Minibinder design against a DM2 domain-containing protein from Tetrabaena socialis

The starting design is a 77-residue helical minibinder that lies against its target, a DM2 domain-containing protein from Tetrabaena socialis, using its second and third helices. Every structure and binding outcome described here is a computational prediction, not a measurement.

Target sequence: MRRSIWEQDTQCAISDQLADFLHISRGTRISRVAVTRLINEYIKARNLRDPQDRYKILPDKGLADLFGATTGVTFFNYQKFLTAHFLSRPTIFQSRTVDR

Starting design: NSLEEFKKALKKAFEDFKKELKEKGLSVEDIPVLKEWYDMALEIFPKDENKQEEILKMFKEGASEYLDLVEKELKNQ

The predicted pose of the binder on its target:
Amino acid sequence: MRRSIWEQDTQCAISDQLADFLHISRGTRISRVAVTRLINEYIKARNLRDPQDRYKILPDKGLADLFGATTGVTFFNYQKFLTAHFLSRPTIFQSRTVDR
Amino acid sequence: NSLEEFKKALKKAFEDFKKELKEKGLSVEDIPVLKEWYDMALEIFPKDENKQEEILKMFKEGASEYLDLVEKELKNQ
Repeated sequence: MRRSIWEQDTQCAISDQLADFLHISRGTRISRVAVTRLINEYIKARNLRDPQDRYKILPDKGLADLFGATTGVTFFNYQKFLTAHFLSRPTIFQSRTVDR
Repeated sequence: NSLEEFKKALKKAFEDFKKELKEKGLSVEDIPVLKEWYDMALEIFPKDENKQEEILKMFKEGASEYLDLVEKELKNQ
């Protein structure tokens, strides 16, 4: 029996940089979905979309430092720039078999 | 192409991806970012046909890339 990945608490340890960016306590575990929602809110609040090609993101300094990229960033591709900030696999992904 | 043709192509891409998720035992309700991408693409409808094709391509590539991330995580079960 396999439950939905998102229903099974996909929270991960995250980098201190990501935690600080999100204004949450260092050591907080959080899911990629929740992080994505917060980053999308940040982008909207700070008007970081290209006014001509609104699917493109024009990162400010903080977001650019977080992504490690300032060009070629879109709403559709930025997930790959977040992966380095997820420091452990979600607990649910490891619960099937403890790797020993 | 027209707004309606773009919407139709985008909806088809979204439905195809939902079908792929179902075949893998996942649900679109578990990937809310995909709905946000779909709504974003509809909101920013470009008049230039080349840009319409580029947005559709980026939606499909982004969805495929995200599914790959999910699949890697599931395969560690």

Binder W37, M40, I44, I55, M58 and F59 gather around an aromatic patch formed by target Y55, F75 and F76. Nearby, binder E43 and K51 form salt bridges with target R49 and D53, and binder E36 hydrogen-bonds to target N40. Along helix 3, binder E65 lies against target K80, and binder Y66 and L69 against target Q79. Binder I31, Y66 and V70 touch target W6, while binder D30 sits near the similarly charged target E7.

Each design below adds substitutions to the reference, the best binder so far, and is compared with it. Substitutions always refer to the binder.

Design 1. D30N is predicted to destabilize the complex. Replacing this helix 2 aspartate with its neutral amide should ease repulsion from target E7, yet the variant has no reliable modelled placement on the target. There are therefore no new contacts to explain the result, and the starting design remains the reference.

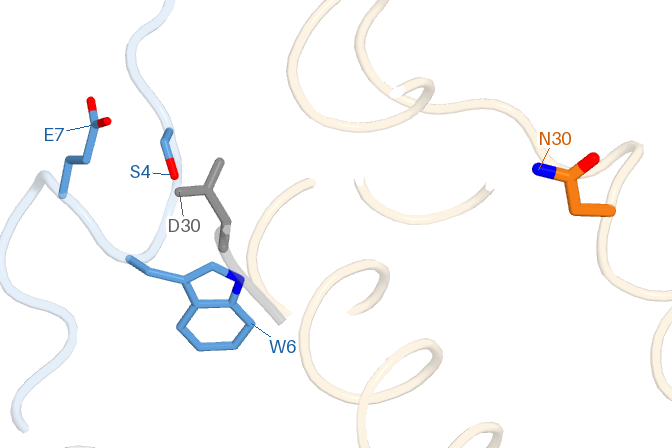
D30N near target S4, W6 and E7, with the variant overlaid on the earlier pose, the old side chain in gray, the new one in orange and target residues in blue. Dashes in these pictures mark polar contacts in a single prediction; the discussion ignores those that don't recur across predictions.

Design 2. For D30V/P32V, the predicted effect is negative. In the reference, binder D30 is near target E7 and binder P32 rests against target V33. Valine removes the charge at one position and the rigid ring at the other, and its branched side chain is a modest helix former. No dependable binding arrangement emerges, so the cause is uncertain, and both substitutions are dropped.

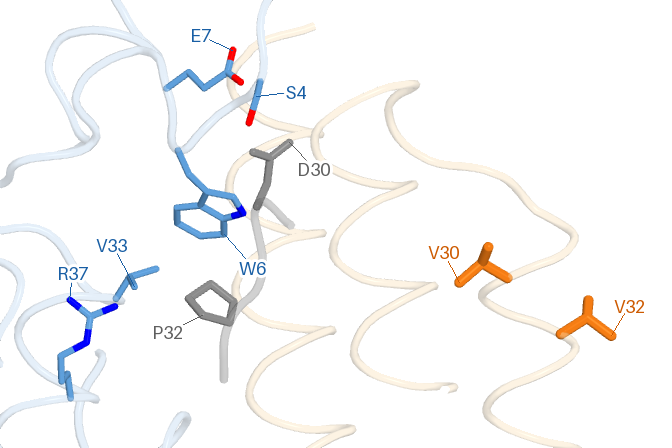
D30V/P32V overlaid on the earlier pose, near target S4, W6, E7, V33 and R37.

Design 3. N76K is expected to make little difference. At the end of helix 3, the asparagine only grazes target R89, whereas the lysine variant forms a hydrogen bond to it. That bond uses the binder backbone, so it does not specifically call for lysine. Elsewhere, binder I31 loses contact with target W6. The reference is unchanged.

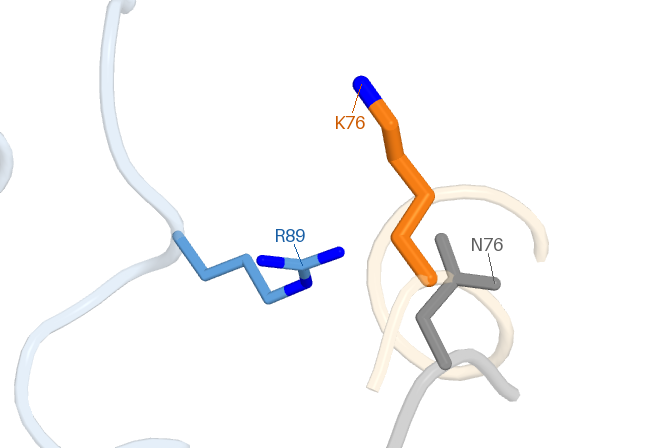
N76K beside target R89, with the old binder overlaid on the new pose.

Design 4. K47H/L69I is predicted to stabilize the complex. In the loop between helices 2 and 3, the lysine has no lasting target contact, but histidine lies against target R54. A flat, mostly neutral ring may be a more suitable neighbor for arginine than another positive charge. On helix 3, the leucine touches target Q79, while isoleucine meets target K80. Binder W37 also gains contact with target Q79 and binder A41 with target F76, although the salt bridge from binder E43 to target R49 is lost. The contributions cannot be separated, and both substitutions enter the reference.

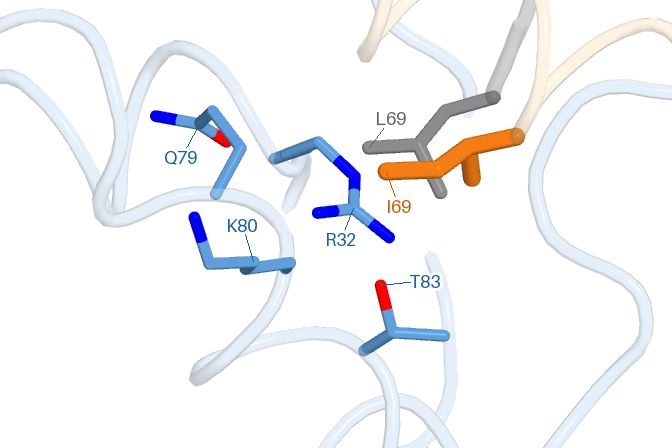
L69I among target R32, Q79, K80 and T83.

Design 5. The predicted effect of E65D/E73F, both on helix 3, is strongly negative. Binder E65 lies along target K80 and forms a salt bridge with it, but the shorter aspartate hardly reaches that lysine. Binder E73 is only loosely near target R32, T83 and R89, and phenylalanine instead contacts target C12. Binder E36 also loses its salt bridge with target R37, while binder E43 recovers the one with target R49. Reduced reach at position 65 and an uncharged ring near arginines are both plausible costs. Neither substitution is kept.

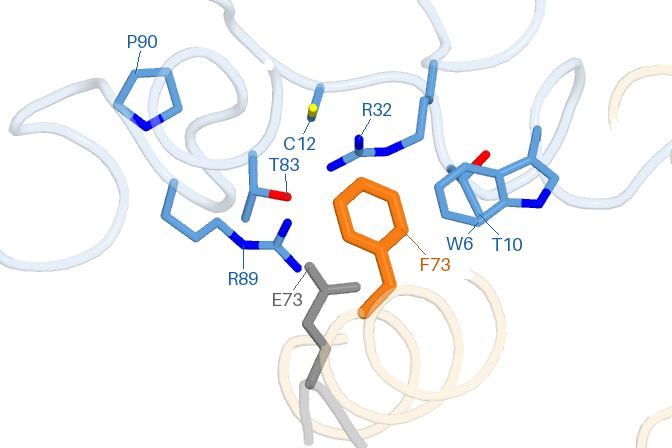
E73F with target W6, T10, C12, R32, T83, R89 and P90.

Design 6. S27P/V28E is expected to help. The serine, in the loop before helix 2, makes no persistent target contact, whereas proline settles against target I5 and W6. Its ring offers these nonpolar residues a small hydrophobic surface and may also stiffen the loop. Neither valine nor glutamate at position 28 holds onto the target. The binder shifts, gaining a hydrogen bond from E36 to target N40 and giving up some packing along helix 2, including that of A41 against target F76. The pair is carried forward.

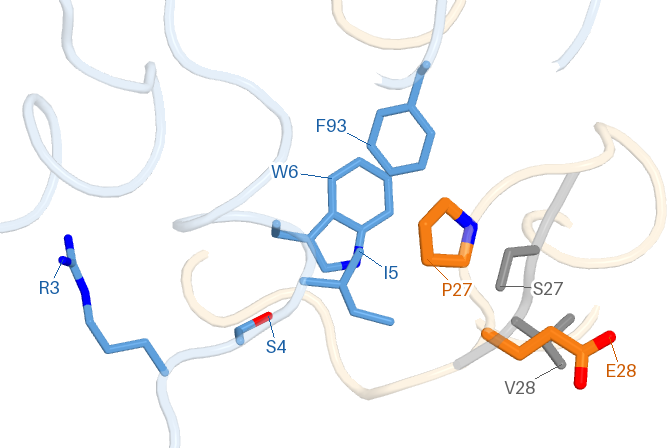
S27P/V28E near target R3, S4, I5, W6 and F93.

Design 7. L21Y/I31P/K75E is predicted to destabilize the complex severely. These positions, on helices 1, 2 and 3 respectively, have no stable target contacts in the reference, and the variant cannot be placed with confidence. Lost contacts thus offer no explanation. Proline could distort helix 2, or the larger tyrosine could disturb the binder's own packing, but neither is tested alone. The reference stays.

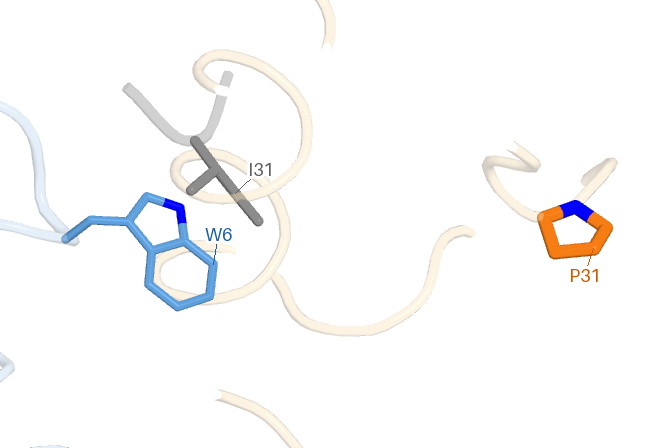
I31P near target W6, with the variant overlaid on the earlier pose.

Design 8. P27E is expected to hurt. The proline's packing against target I5 and W6 disappears, and glutamate finds no regular partner. New contacts of binder E73 with target P90 and binder N76 with target R89 apparently do not compensate. Together with the serine it replaced in design 6, this suggests that a compact nonpolar ring suits the position better than a polar side chain. P27 is retained.

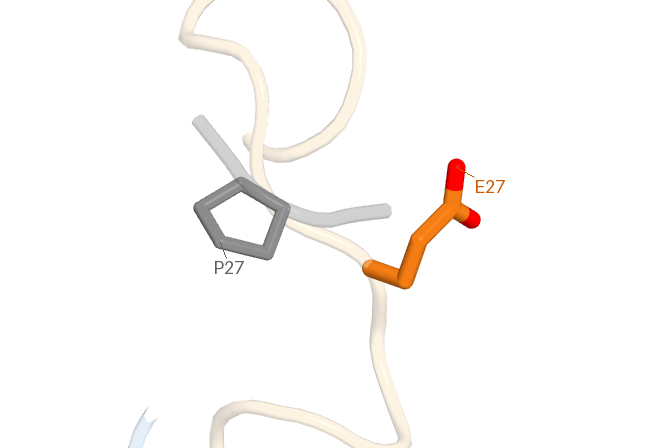
P27E, with the old binder overlaid on the new pose and no target residue near enough to draw.

Design 9. With E29M/E54L/E65F, the predicted effect is strongly negative. In the reference, binder E29 on helix 2 hydrogen-bonds to target S4. On helix 3, binder E54 hydrogen-bonds to target Y55 and binder E65 pairs with target K80. The hydrophobic replacements cannot reproduce these polar interactions, which may be why no credible arrangement of the complex is found. The cost cannot be assigned to any one position, and the set is discarded.

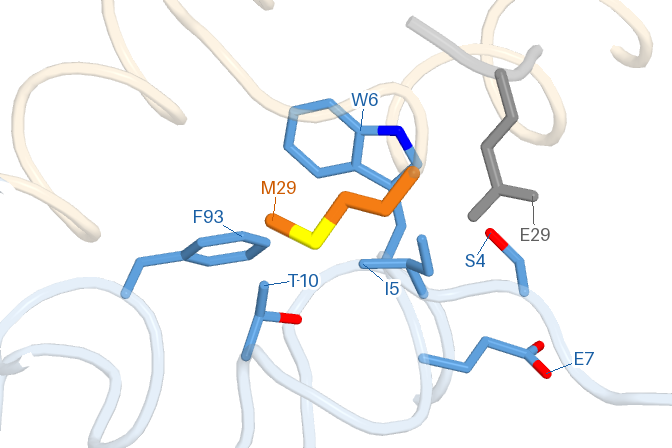
E29M overlaid on the earlier pose, near target S4, I5, W6, E7, T10 and F93.

Design 10. W37N is predicted to stabilize the complex. This helix 2 tryptophan contacts target F76 and hydrogen-bonds to the backbone of target F75. The much smaller asparagine keeps the F76 contact, and the binder moves. Binder D30 now forms a salt bridge with target R89, binder E29 meets target T10, and binder V33 meets target R32. In exchange, binder P27 leaves target W6, binder I69 leaves target Q79, and binder E36 loses its bond to target N40. Since the substitution is made alone, a reasonable inference is that removing bulk lets the helices seat more favorably. This becomes the reference.

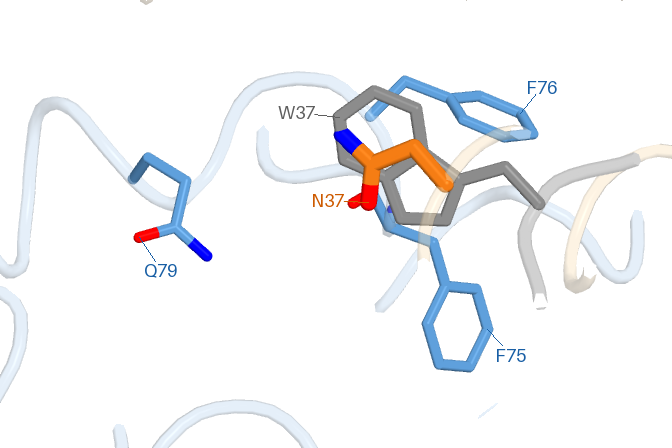
W37N beside target F75, F76 and Q79.

Design 11. D30N/M40I/I44A, all on helix 2, is expected to help. The methionine touches target F75 and F76, and isoleucine extends this packing to target Y55. At position 44, alanine gives up the isoleucine's contacts with target R54 and F76 and only brushes target Y55. Position 40 may thus take over the aromatic patch as its neighbor shrinks. Binder N30 loses the salt bridge with target R89 and just skims target V33. The binder shifts again, bringing E29 against target Q8 and into a hydrogen bond with the backbone of target D9, though also near that residue's negative charge. All three substitutions are carried forward. D30N is unfavorable alone in design 1, so either its effect depends on context or its companions outweigh it.

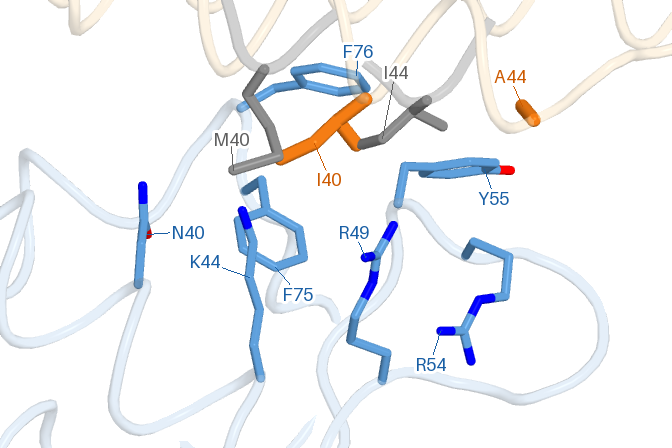
M40I/I44A among target N40, K44, R49, R54, Y55, F75 and F76.

Design 12. The predicted effect of E29G/M58A is roughly neutral. Glycine gives up the glutamate's contact with target Q8 and its hydrogen bonds to target D9 and T10, leaving a faint contact with target V33. It also removes the like charge near target D9, which may offset the loss. On helix 3, alanine still touches target Y55 and F76, as methionine does. Binder E36 and E54 gain hydrogen bonds to target N40 and Y55, respectively. The reference is not replaced.

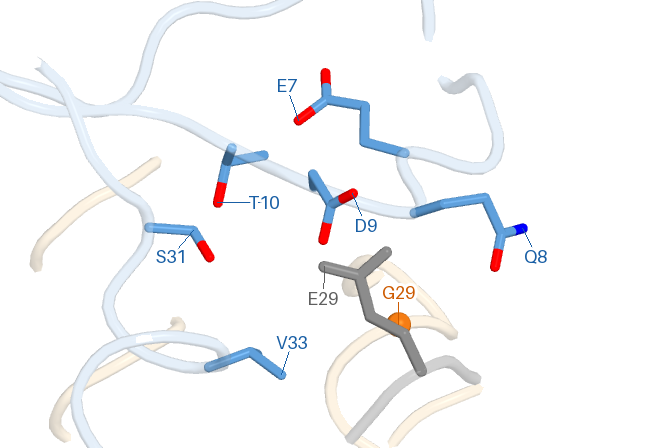
E29G near target E7, Q8, D9, T10, S31 and V33.

Design 13. E29G/I55V/D68E is predicted to leave stability about the same. Glycine again sheds both the hydrogen bonds and the charge repulsion at target Q8 to T10. On helix 3, the smaller valine preserves the isoleucine's contact with target Y55, and neither acid at position 68 engages the target. Binder P27 regains contact with target W6. The E29 side chain appears dispensable, but none of these substitutions is adopted.

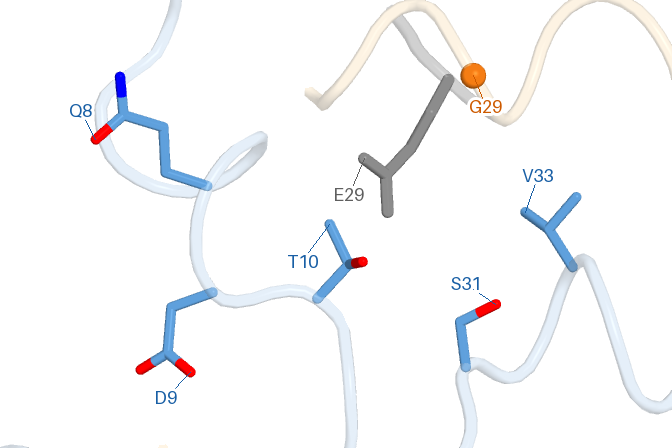
E29G beside target Q8, D9, T10, S31 and V33.

Design 14. P32G/K35E is predicted to destabilize the complex. Neither helix 2 position has a sustained target contact before or after, yet the binder shifts. Binder E36 loses a salt bridge with target K44 and binder E29 its bond to the target D9 backbone, while binder N37 gains a hydrogen bond to target N40. The effect is probably indirect, perhaps because glycine loosens a part of the helix that proline constrains. The reference stands.

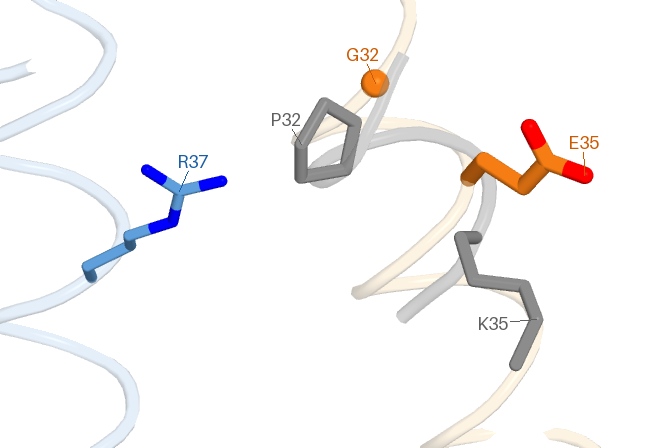
P32G/K35E near target R37.

Design 15. E29P/A41L is expected to hurt greatly. Binder E29 contacts target Q8 to T10 and binder A41 rests against target F76, but the variant has no trustworthy placement. Because glycine is tolerated at position 29, losing the glutamate is an unlikely explanation by itself. Proline may restrict the backbone unfavorably, or leucine may crowd the space where alanine fits. Both are left behind.

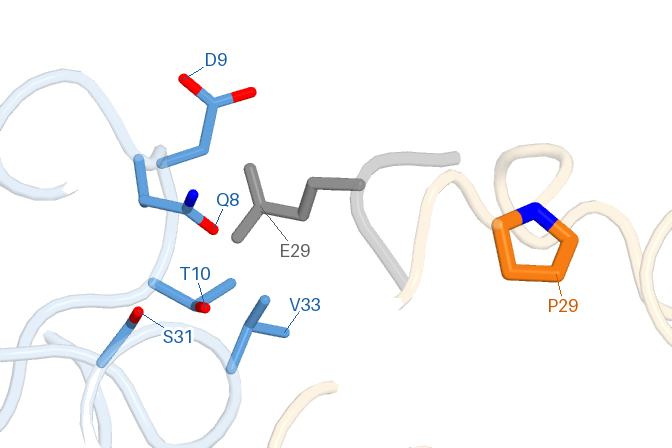
E29P overlaid on the earlier pose, near target Q8, D9, T10, S31 and V33.

Design 16. For K8R/K35E, the predicted effect is negligible. Position 8 on helix 1 and position 35 on helix 2 make no lasting target contact with either side chain, and the interface loses only the packing of binder E29 against target Q8. Tolerance of K35E here points to P32G as the likelier cause in design 14. The reference is kept.

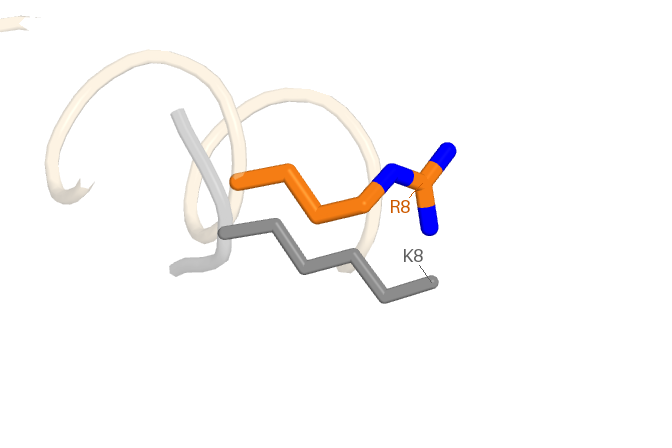
K8R, with no target residue close enough to be shown.

Design 17. M58A is expected neither to help nor to hurt appreciably. Alanine maintains the methionine's contacts with target Y55 and F76, suggesting that helix 3 lies close enough for a methyl group to serve. Binder E54 gains a hydrogen bond to target Y55 and a salt bridge with target K56, while binder I69 loses contact with target R32. The result agrees with design 12, and the reference keeps M58.

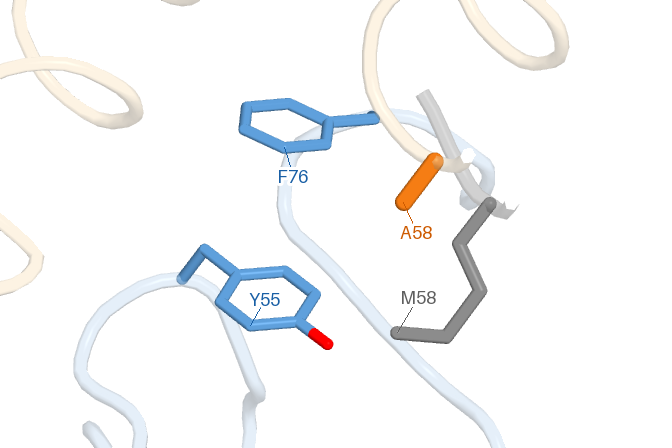
M58A against target Y55 and F76.

Design 18. The predicted effect of E29H/K51N/Q77Y is negative. Histidine trades the glutamate's hydrogen bonds for packing against target W6 and T10. On helix 3, the short, neutral asparagine cannot maintain the lysine's salt bridge with target D53. At the C terminus, tyrosine lies against target R89 and P90 but loses the glutamine's hydrogen bond to the P90 backbone. The binder also shifts. Since position 29 can do without its hydrogen bonds, the losses at 51 and 77 are plausible causes, though neither is isolated. The substitutions are not kept.

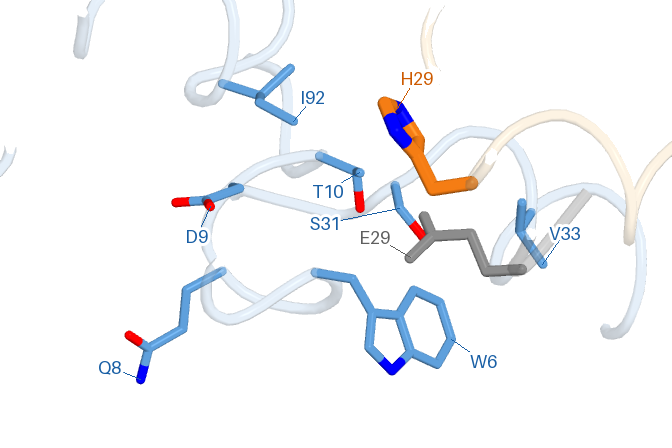
E29H among target W6, Q8, D9, T10, S31, V33 and I92.

The best binder overall is design 11, which carries S27P/V28E/D30N/W37N/M40I/I44A/K47H/L69I. It has a confidently modelled interface and is predicted to form a far more stable complex than the starting design.

Final design: NSLEEFKKALKKAFEDFKKELKEKGLPEENIPVLKENYDIALEAFPHDENKQEEILKMFKEGASEYLDIVEKELKNQ

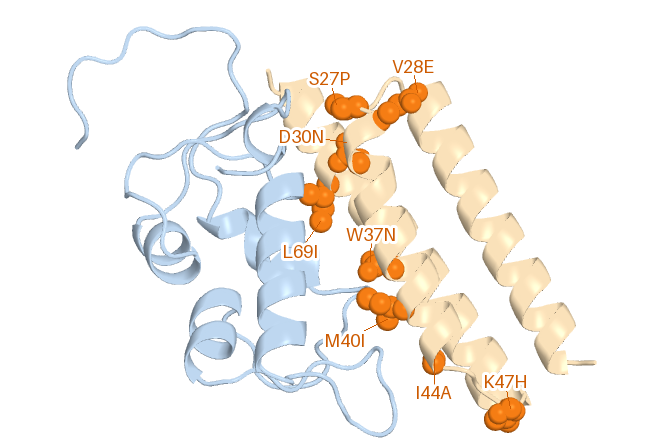
The whole final complex, with the target in pale blue, the binder in pale orange and side chains that differ from the start as orange spheres.

The predictions favor a binder that covers target Y55, F75 and F76 with closely fitting side chains. Binder I40, A41, I55, M58 and F59 supply the nonpolar surface, and N37 both packs there and hydrogen-bonds to the target F75 backbone. More bulk is not necessarily useful: asparagine is preferred to tryptophan at 37, alanine at 44 accompanies isoleucine at 40, and smaller residues are tolerated at 55 and 58. Along helix 3, binder Y66 and I69 provide packing against target Q79, with I69 also reaching target R32 and K80.

Around this core, the favored design has complementary charges, with binder E36, E43, K51 and E73 paired with target K44, R49, D53 and R32, respectively. It also keeps a full-length glutamate at 65 beside target K80. Near the start of helix 2, the predictions prefer proline to glutamate at 27 and support retaining P32. Changes to avoid, with the caution that each is tested only in combination, are new prolines at 29 or 31, a larger residue at 41, and shorter or hydrophobic replacements at binder K51, E65 and E73.